User: A glycine sits in a loop between helices of my target, a DUF1127 domain-containing protein from Sulfitobacter marinus. How does this antibody Fv meet that site?

Target: MAYLNATTAPSLADRFNAVMSMIATRRKQARVYRATFNELSSLSNRELADLGMSRSQIRSIALETGRNAA

Starting Fv: VH: QVQLVQSGGGVVQPRRSLRLSCAASGFTFSFYAMHWVRQAPGKGLEWVAVISLDGSRKYYADSVKGRFTVSRDNSKNTLYLQMNSLRAEDTSVYYCARLVLNIVDGRLTSLSFDTWGQGTLVTVSS VL: QPVLTQPPSASGSPGQRVTISCSGSSSNIAGVYINWYQQLPGTAPKLLIYSNNNRPSGVPDRFSGSKSGTSASLAISGLQSEDEAVYYCAANDGKRIIVTVFGGGTKLTVL

Co-folded model of the target and the binder:
Amino acid sequence: MAYLNATTAPSLADRFNAVMSMIATRRKQARVYRATFNELSSLSNRELADLGMSRSQIRSIALETGRNAA
Amino acid sequence: QVQLVQSGGGVVQPRRSLRLSCAASGFTFSFYAMHWVRQAPGKGLEWVAVISLDGSRKYYADSVKGRFTVSRDNSKNTLYLQMNSLRAEDTSVYYCARLVLNIVDGRLTSLSFDTWGQGTLVTVSS
Amino acid sequence: QPVLTQPPSASGSPGQRVTISCSGSSSNIAGVYINWYQQLPGTAPKLLIYSNNNRPSGVPDRFSGSKSGTSASLAISGLQSEDEAVYYCAANDGKRIIVTVFGGGTKLTVL
């Protein structure tokens, strides 16, 4: 006998909570994306240069920031 | 997942040079400004250098200006610190750190270090 | 450049609440956001609080930050032995926002 591990299927409540957690995470990521994009877009070219970025990078950086929001 | 792994360091004599490396993984390295922060034995944290996303802007603490050069190779996901003309007071643990933007309530509020390397000891024996 | 001043040490017993202060040398931290880092013995620092009072994911809610005028505070409630560490406040430089200034650090001892 190799080993005895019992895997328990998640309950209906466990599956529901997992879905709600995923939805909440995606909503937070969308909020972070929008907030980041809007704030960086409102900065002047000088302010962006002080951060070391160009205006053409704003969308990519905002998407990255949103993806990293957990 | 997000990880900074440092290498280099060691014991060197005064006026010699050393290069530290900091290898990044688990994130898009070219989207983040990077820092070097050092800590002398028994002392606090001291900011040393920062380099912008594309390497176009570099700033140094007065204590190292003219002797240290920060650089990055975004194709290799690696940050470097070239330390020339080393002095006894440069003896420290050197950390690399990733700088992130903090957006709170739709505003850029601060930048902070959310990920640090493990630290590399540099000892300059006089 | 702002100068951030912290007491060199603080202490508390398990279960107590302890606060660590961070003050500017003039009015230089009024309107400036403060970040806090925890450095456990022999380890790299870790971000604990950002932008005065925000906790990153994974930081327990017994850690909290606040700022009033020229002073910021880190509060630790329900003090535990693993909270023994050095705590640093930090701020971004007013002229070059990607530059960071650290306070001197506060060594917290859990009695």
């Amino acid at each position: 006998m190799a080993y005895l591990n019992a895997t328990t299927a998640p309950s209906l409540a466990d599956r529901f909570n997992a879905v709600m957690s995923m939805i909440a995470t995606r909503r937070k990521q969308a909020r972070v994306y929008r907030a980041t994009f809007n704030e960086l877009s409102s900065l002047s070219n000088r302010e962006l240069a002080d951060l070391g970025m160009s205006r053409s990078q704003i969308r990519s950086i905002a998407l990255e920031t949103g993806r990293n929001a957990a | 997942q997000v990880q900074l792994v440092q290498s280099g360091g060691g014991v060197v004599q005064p006026r010699r040079s050393l290069r530290l490396s900091c290898a990044a993984s688990g994130f898009t390295f070219s989207f983040y400004a990077m820092h070097w922060v050092r800590q002398a034995p028994g002392k606090g944290l001291e900011w040393v250098a920062v380099i912008s996303l594309d390497g176009s802007r570099k700033y140094y603490a007065d204590s190292v200006k003219g002797r240290f050069t920060v650089s990055r190779d975004n194709s290799k996901n690696t940050l470097y610190l070239q330390m020339n003309s080393l002095r006894a007071e440069d003896t420290s643990v050197y950390y690399c750190a990733r700088l992130v933007l903090n957006i709170v309530d739709g505003r850029l509020t601060s930048l902070s270090f959310d990920t640090w390397g493990q630290g590399t000891l540099v000892t300059v024996s006089s | 450049q702002p100068v951030l001043t912290q007491p060199p040490s603080a202490s508390g017993s398990p279960g107590q609440r302890v606060t660590i202060s961070c003050s500017g040398s003039s009015s230089n931290i009024a309107g400036v956001y403060i970040n806090w880092y925890q450095q456990l013995p022999g380890t790299a620092p870790k971000l604990l609080i950002y932008s005065n009072n925000n906790r990153p994911s994974g930081v327990p809610d017994r850690f909290s930050g606040s700022k009033s005028g020229t002073s910021a505070s880190l509060a630790i409630s329900g003090l535990q032995s693993e909270d023994e560490a050095v705590y640093y406040c930090a701020a971004n430089d007013g002229k070059r926002i990607i530059v960071t200034v650290f306070g001197g650090g506060t060594k917290l001892t859990v009695l």

Advisor: The heavy chain (HC) lies against that glycine, Gly52, and the flanking helices, reaching target Glu39 on one and Glu64 on another. The light chain (LC) touches target Leu51. Numbering is sequential along each chain. All structures and outcomes here are computed, so each verdict on binding is a prediction from a modeled interface.

User: What does HC I103Q do?

Advisor: It ranks lower than the start, which remains the incumbent, or best design so far. HC Ile103, in CDR-H3, rests against target Ala35 and Glu39. Glutamine may suit that helical surface less than a nonpolar side chain does, but its placement is too uncertain to tell.

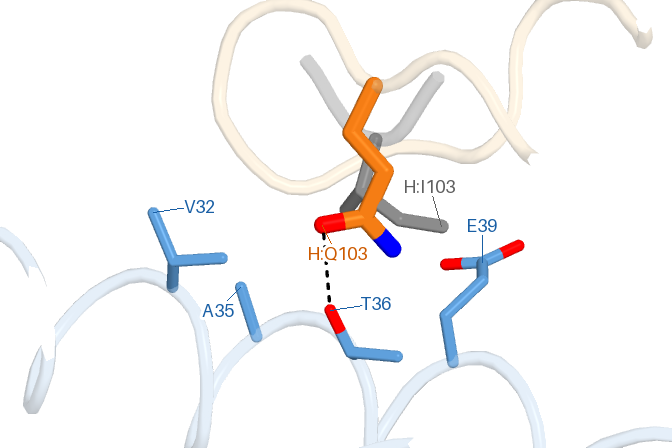
HC I103Q near target Val32, Ala35, Thr36 and Glu39, with the old side chain gray, the new orange and target residues blue. Here and below, any dashes link polar atoms that lie close in one sampled model; a bond that most other predictions lack is treated as absent in the text.

User: And HC F31Y/R57Y?

Advisor: The variant ranks about level, so the incumbent stays. In CDR-H1, Tyr31 keeps phenylalanine's contacts with target Ser60 and Glu64 but loses Ile61, which HC Leu53 picks up. In CDR-H2, Tyr57 trades arginine's hydrogen bond to the target Ala49 backbone for contact with Gly52. Gains and losses may cancel.

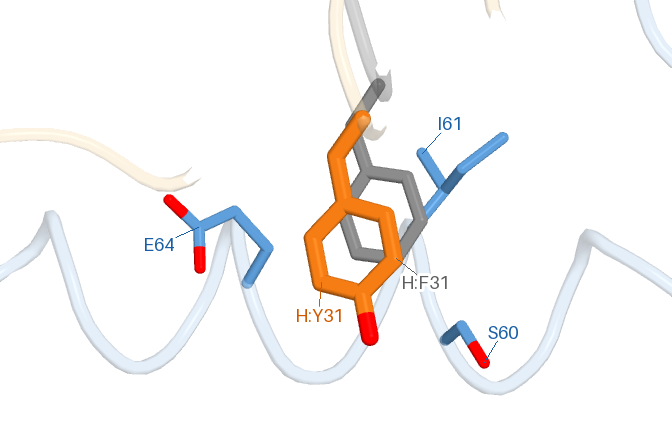
HC F31Y beside target Ser60, Ile61 and Glu64.

User: What about HC L53T?

Advisor: This is a better predicted binder and becomes the incumbent. The CDR-H2 leucine simply leans on target Gly52 and Met53. Threonine makes a backbone-to-backbone hydrogen bond with Gly52, another bond to that glycine's backbone and one to target Gln57, while HC Leu101 takes up Met53. Glycine leaves its backbone accessible, which plausibly suits a small polar partner.

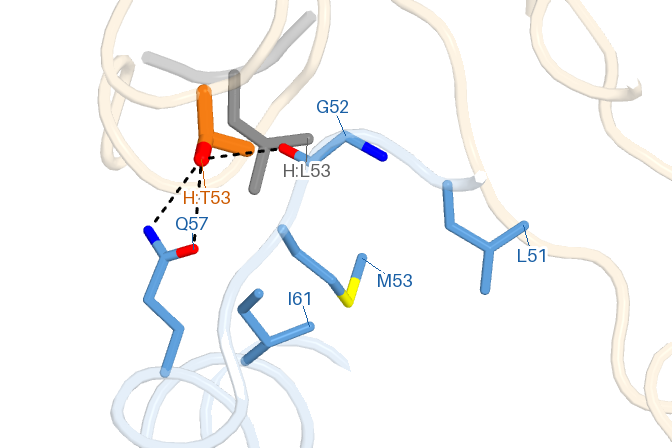
HC L53T with target Leu51, Gly52, Met53, Gln57 and Ile61.

User: How does HC T28Y/I103F fare?

Advisor: It is inferior by the score. HC Thr28, in CDR-H1, hydrogen-bonds to target Glu64 through backbone and side chain, whereas tyrosine only grazes Glu64 and Arg67. Phe103 shifts from target Ala35 toward Thr36 and Leu40, keeping Glu39. The lost bonds are a likely cost, though either substitution could be responsible.

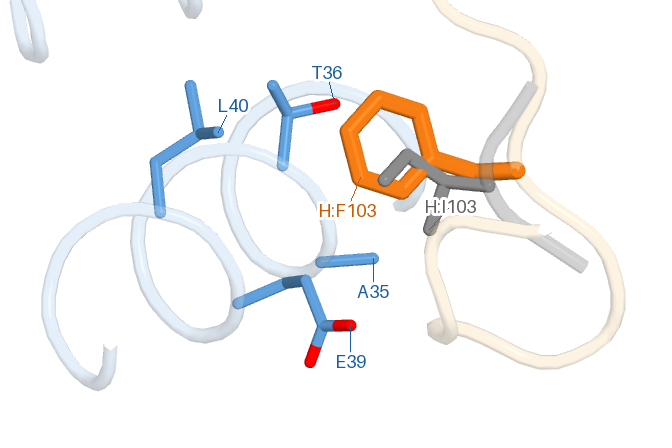
HC I103F against target Ala35, Thr36, Glu39 and Leu40.

User: And HC F27Y/L108F?

Advisor: That variant ranks far lower. HC Phe27 only brushes target Glu64, but Leu108, in CDR-H3, lies against Glu39 and Leu51 and bonds to Glu39 through its backbone. Neither new ring can be placed reliably, so crowding at 108 is only a guess.

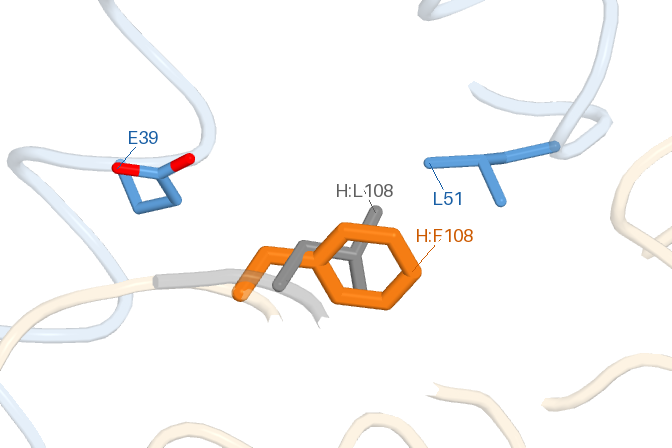
HC L108F near target Glu39 and Leu51.

User: What happens with HC Y32Q?

Advisor: Predicted binding is poorer. HC Tyr32, in CDR-H1, lies against target Glu64 and hydrogen-bonds to it. Glutamine holds no lasting contact, and LC Ile97 settling onto target Leu51 apparently does not compensate.

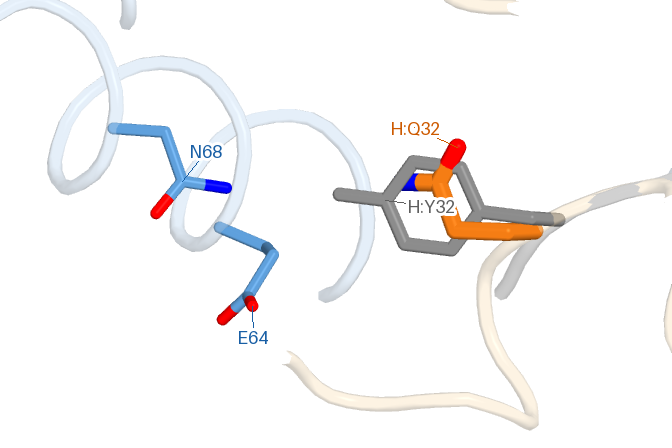
HC Y32Q with target Glu64 and Asn68.

User: And HC Y32N?

Advisor: It roughly ties with the incumbent, which stays. Asparagine also gives up the Glu64 contacts, so their loss alone cannot explain glutamine's result. The contacts do not tell the two amides apart.

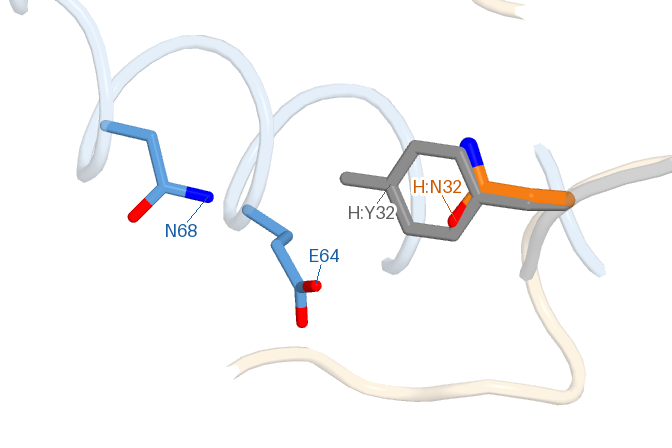
HC Y32N with target Glu64 and Asn68.

User: What of HC F27L?

Advisor: It ranks lower. Both side chains barely reach target Glu64, so the interface offers no explanation. The ring may help support CDR-H1 from within.

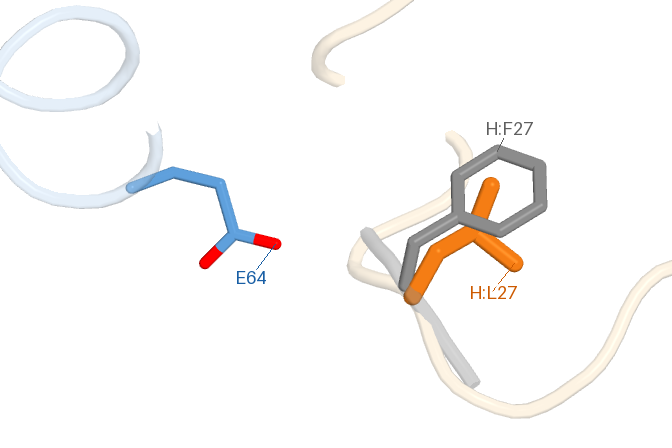
HC F27L near target Glu64.

User: How about LC I97L?

Advisor: This is a poorer predicted binder. In CDR-L3, isoleucine skims target Asp50 and Leu51, while leucine presses on Leu51. Meanwhile HC Thr28 loses both bonds to target Glu64, suggesting that a local gain can unsettle the other end of the interface.

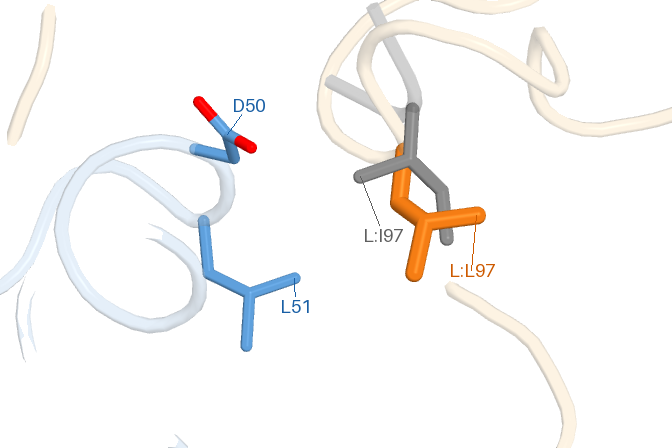
LC I97L beside target Asp50 and Leu51.

User: And HC T28K/R57Y?

Advisor: By the score, it is inferior. Lys28 touches target Glu64 without threonine's hydrogen bonds and brings positive charge near target Arg67. Tyr57 loosens arginine's contact with Ala49. LC Ile97 gains Leu51, but HC Phe31 loses Ile61 and HC Leu108 loses its Glu39 bond. Charge repulsion may contribute, though neither substitution is isolated.

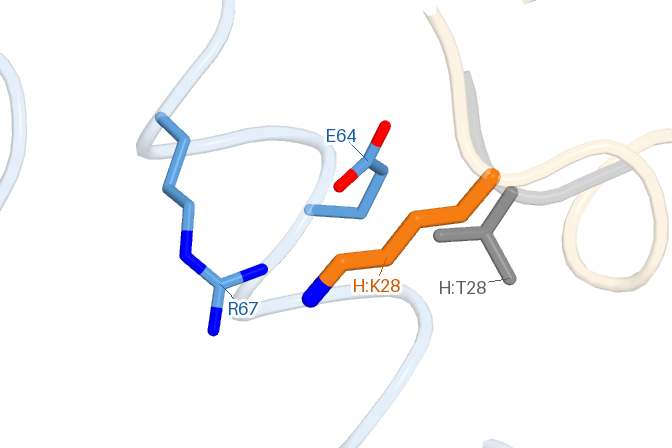
HC T28K with target Glu64 and Arg67.

User: What does HC T28N/A33V do?

Advisor: It ranks far higher and is the new incumbent. Asn28 keeps both kinds of hydrogen bond to target Glu64 and also nestles against it. Val33, in CDR-H1, reaches target Gly52, where alanine has no stable contact. LC Ile97 gains Leu51, while HC Phe31 releases Glu64 and HC Ile103 leaves Ala35 and Glu39. A closer fit at Glu64 and Gly52 could explain the gain, but the credit belongs to the pair.

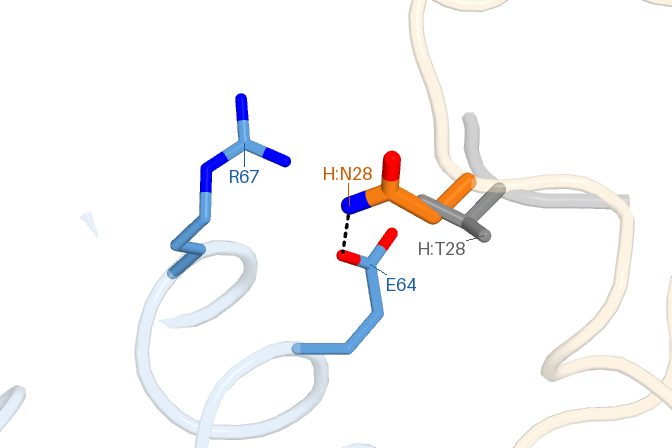
HC T28N with target Glu64 and Arg67.

User: And HC T53L/L101I?

Advisor: The variant ranks lower. Leu53 keeps the backbone-to-backbone bond with target Gly52 and touches Ile61, but loses threonine's other bonds to Gly52 and Gln57. In CDR-H3, Ile101 holds target Leu40 but drops Met53. HC Phe31 and Ile103 regain their earlier contacts, seemingly too little to offset those losses.

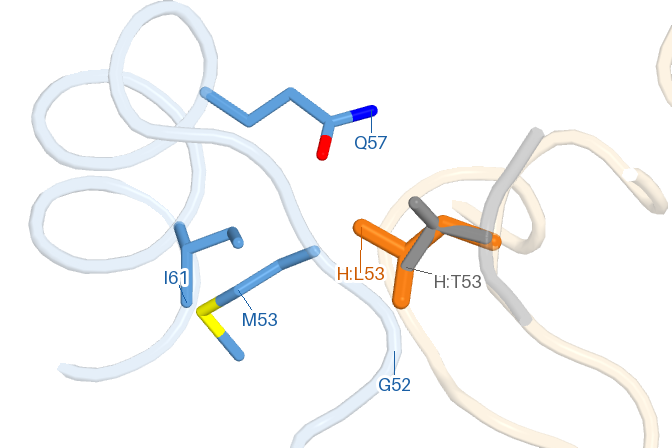
HC T53L among target Gly52, Met53, Gln57 and Ile61.

User: What about LC I97S?

Advisor: It is superior by the score and takes over as incumbent. Isoleucine rests on target Leu51, whereas serine merely grazes Asp50, and HC Leu108 and Leu111 lose Leu51 too. The contacts do not explain the gain, though a small polar residue may be more comfortable beside an aspartate.

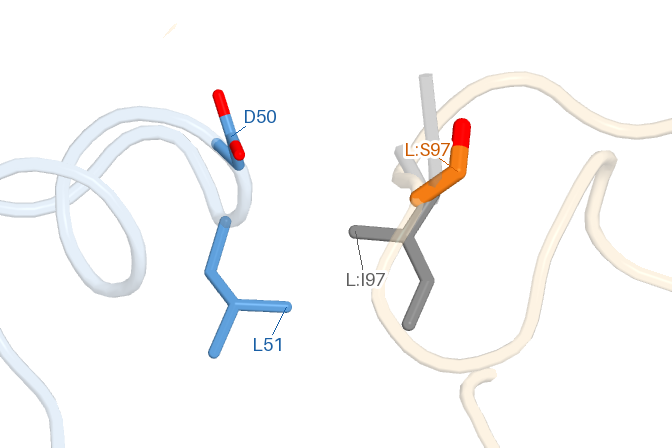
LC I97S beside target Asp50 and Leu51.

User: And LC A30F?

Advisor: The ranking is essentially unchanged, and the incumbent stays. Neither residue at this CDR-L1 position makes steady contact with the target.

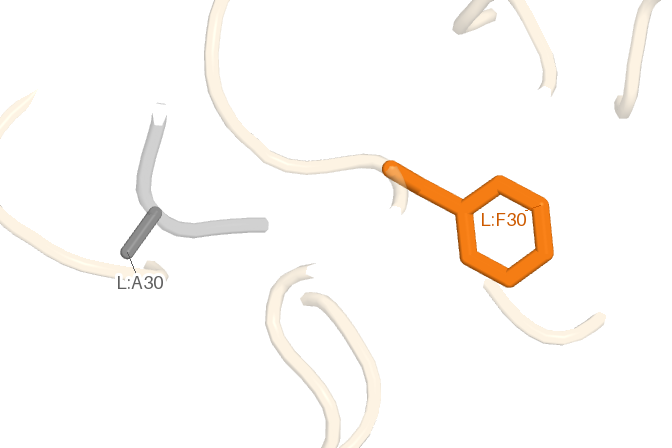
LC A30F, with the old binder laid onto the new pose and no target residue close enough to draw.

User: How does HC Y32K do?

Advisor: It is a far poorer predicted binder. In this incumbent, HC Tyr32 hydrogen-bonds to target Glu64 and Asn68. Lysine hardly touches Glu64 despite their opposite charges, and HC Asn28 loses a bond to that glutamate. Since asparagine is tolerated earlier, disturbing the neighboring bond may matter beyond losing the ring.

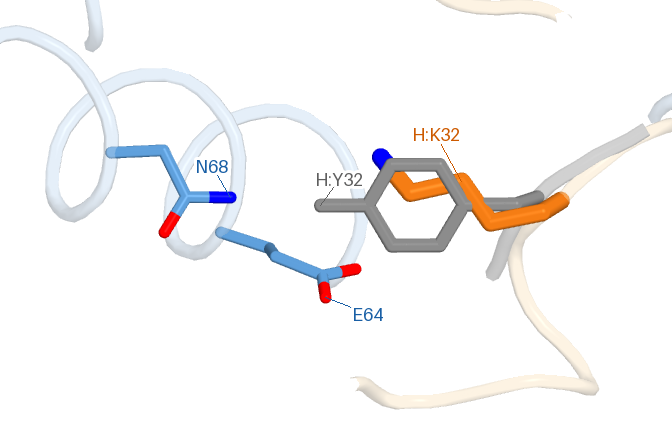
HC Y32K with target Glu64 and Asn68.

User: And HC T53S/L108V?

Advisor: It ranks far lower. Ser53 keeps threonine's bonds to target Gly52 and Gln57, and Val108 keeps leucine's bond and contact with Glu39. HC Leu101 and Leu111 gain target Leu51, while HC Tyr32 loses its Asn68 bond. These shifts hardly explain so large a drop, though both smaller side chains may fill space less well.

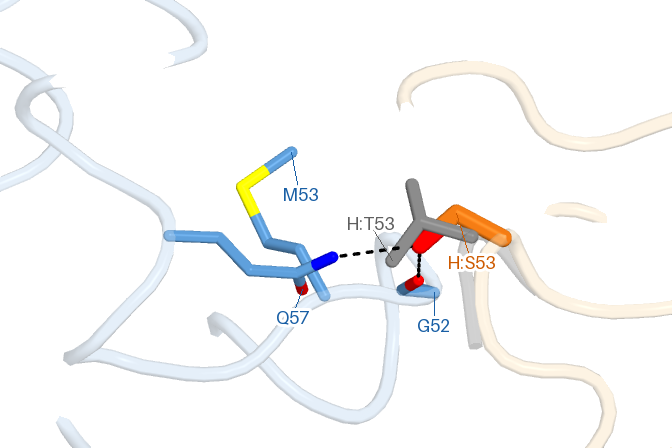
HC T53S with target Gly52, Met53 and Gln57.

User: Which design comes out best overall?

Advisor: The one carrying HC T28N/A33V/L53T and LC I97S. It ranks far higher than the start, and its predicted interface is confident.

Final Fv: VH: QVQLVQSGGGVVQPRRSLRLSCAASGFNFSFYVMHWVRQAPGKGLEWVAVISTDGSRKYYADSVKGRFTVSRDNSKNTLYLQMNSLRAEDTSVYYCARLVLNIVDGRLTSLSFDTWGQGTLVTVSS VL: QPVLTQPPSASGSPGQRVTISCSGSSSNIAGVYINWYQQLPGTAPKLLIYSNNNRPSGVPDRFSGSKSGTSASLAISGLQSEDEAVYYCAANDGKRSIVTVFGGGTKLTVL

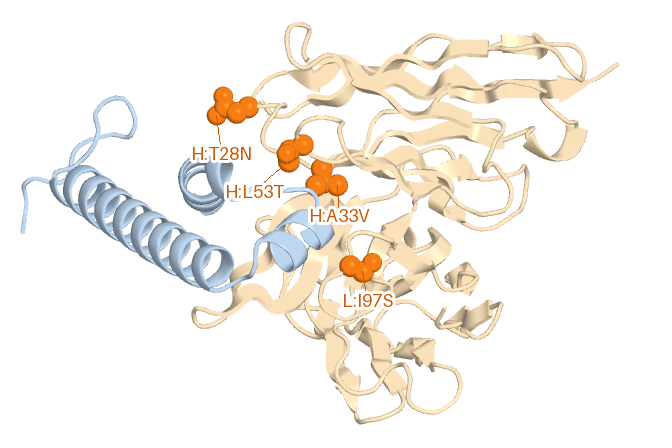
The final complex, with the target pale blue, the binder pale orange and side chains that differ from the start as orange spheres.

User: So what does this target want from a binder?

Advisor: The predictions favor compact hydrogen-bonding partners at two places: HC Thr53 at target Gly52 and Gln57, and HC Asn28 at target Glu64, the latter supported only together with HC Val33 against Gly52. HC Tyr32 bridges Glu64 and Asn68, although asparagine is tolerated there in an earlier design.

Around these, they favor nonpolar side chains: HC Phe31 on target Ser60 and Ile61, HC Leu101 on Leu40 and Met53, HC Ile103 on Val32 and Thr36, and LC Ile98 on Leu51. HC Leu108 adds a backbone bond to target Glu39. Small, polar serine is preferred at LC 97, so more contact with Leu51 is not automatically better.

They disfavor lysine or glutamine at HC 32, glutamine at HC 103, and leucine at HC 27 or LC 97. Tyrosine or lysine at HC 28 and replacements of HC Leu108 also look unpromising, though those appear only alongside other substitutions.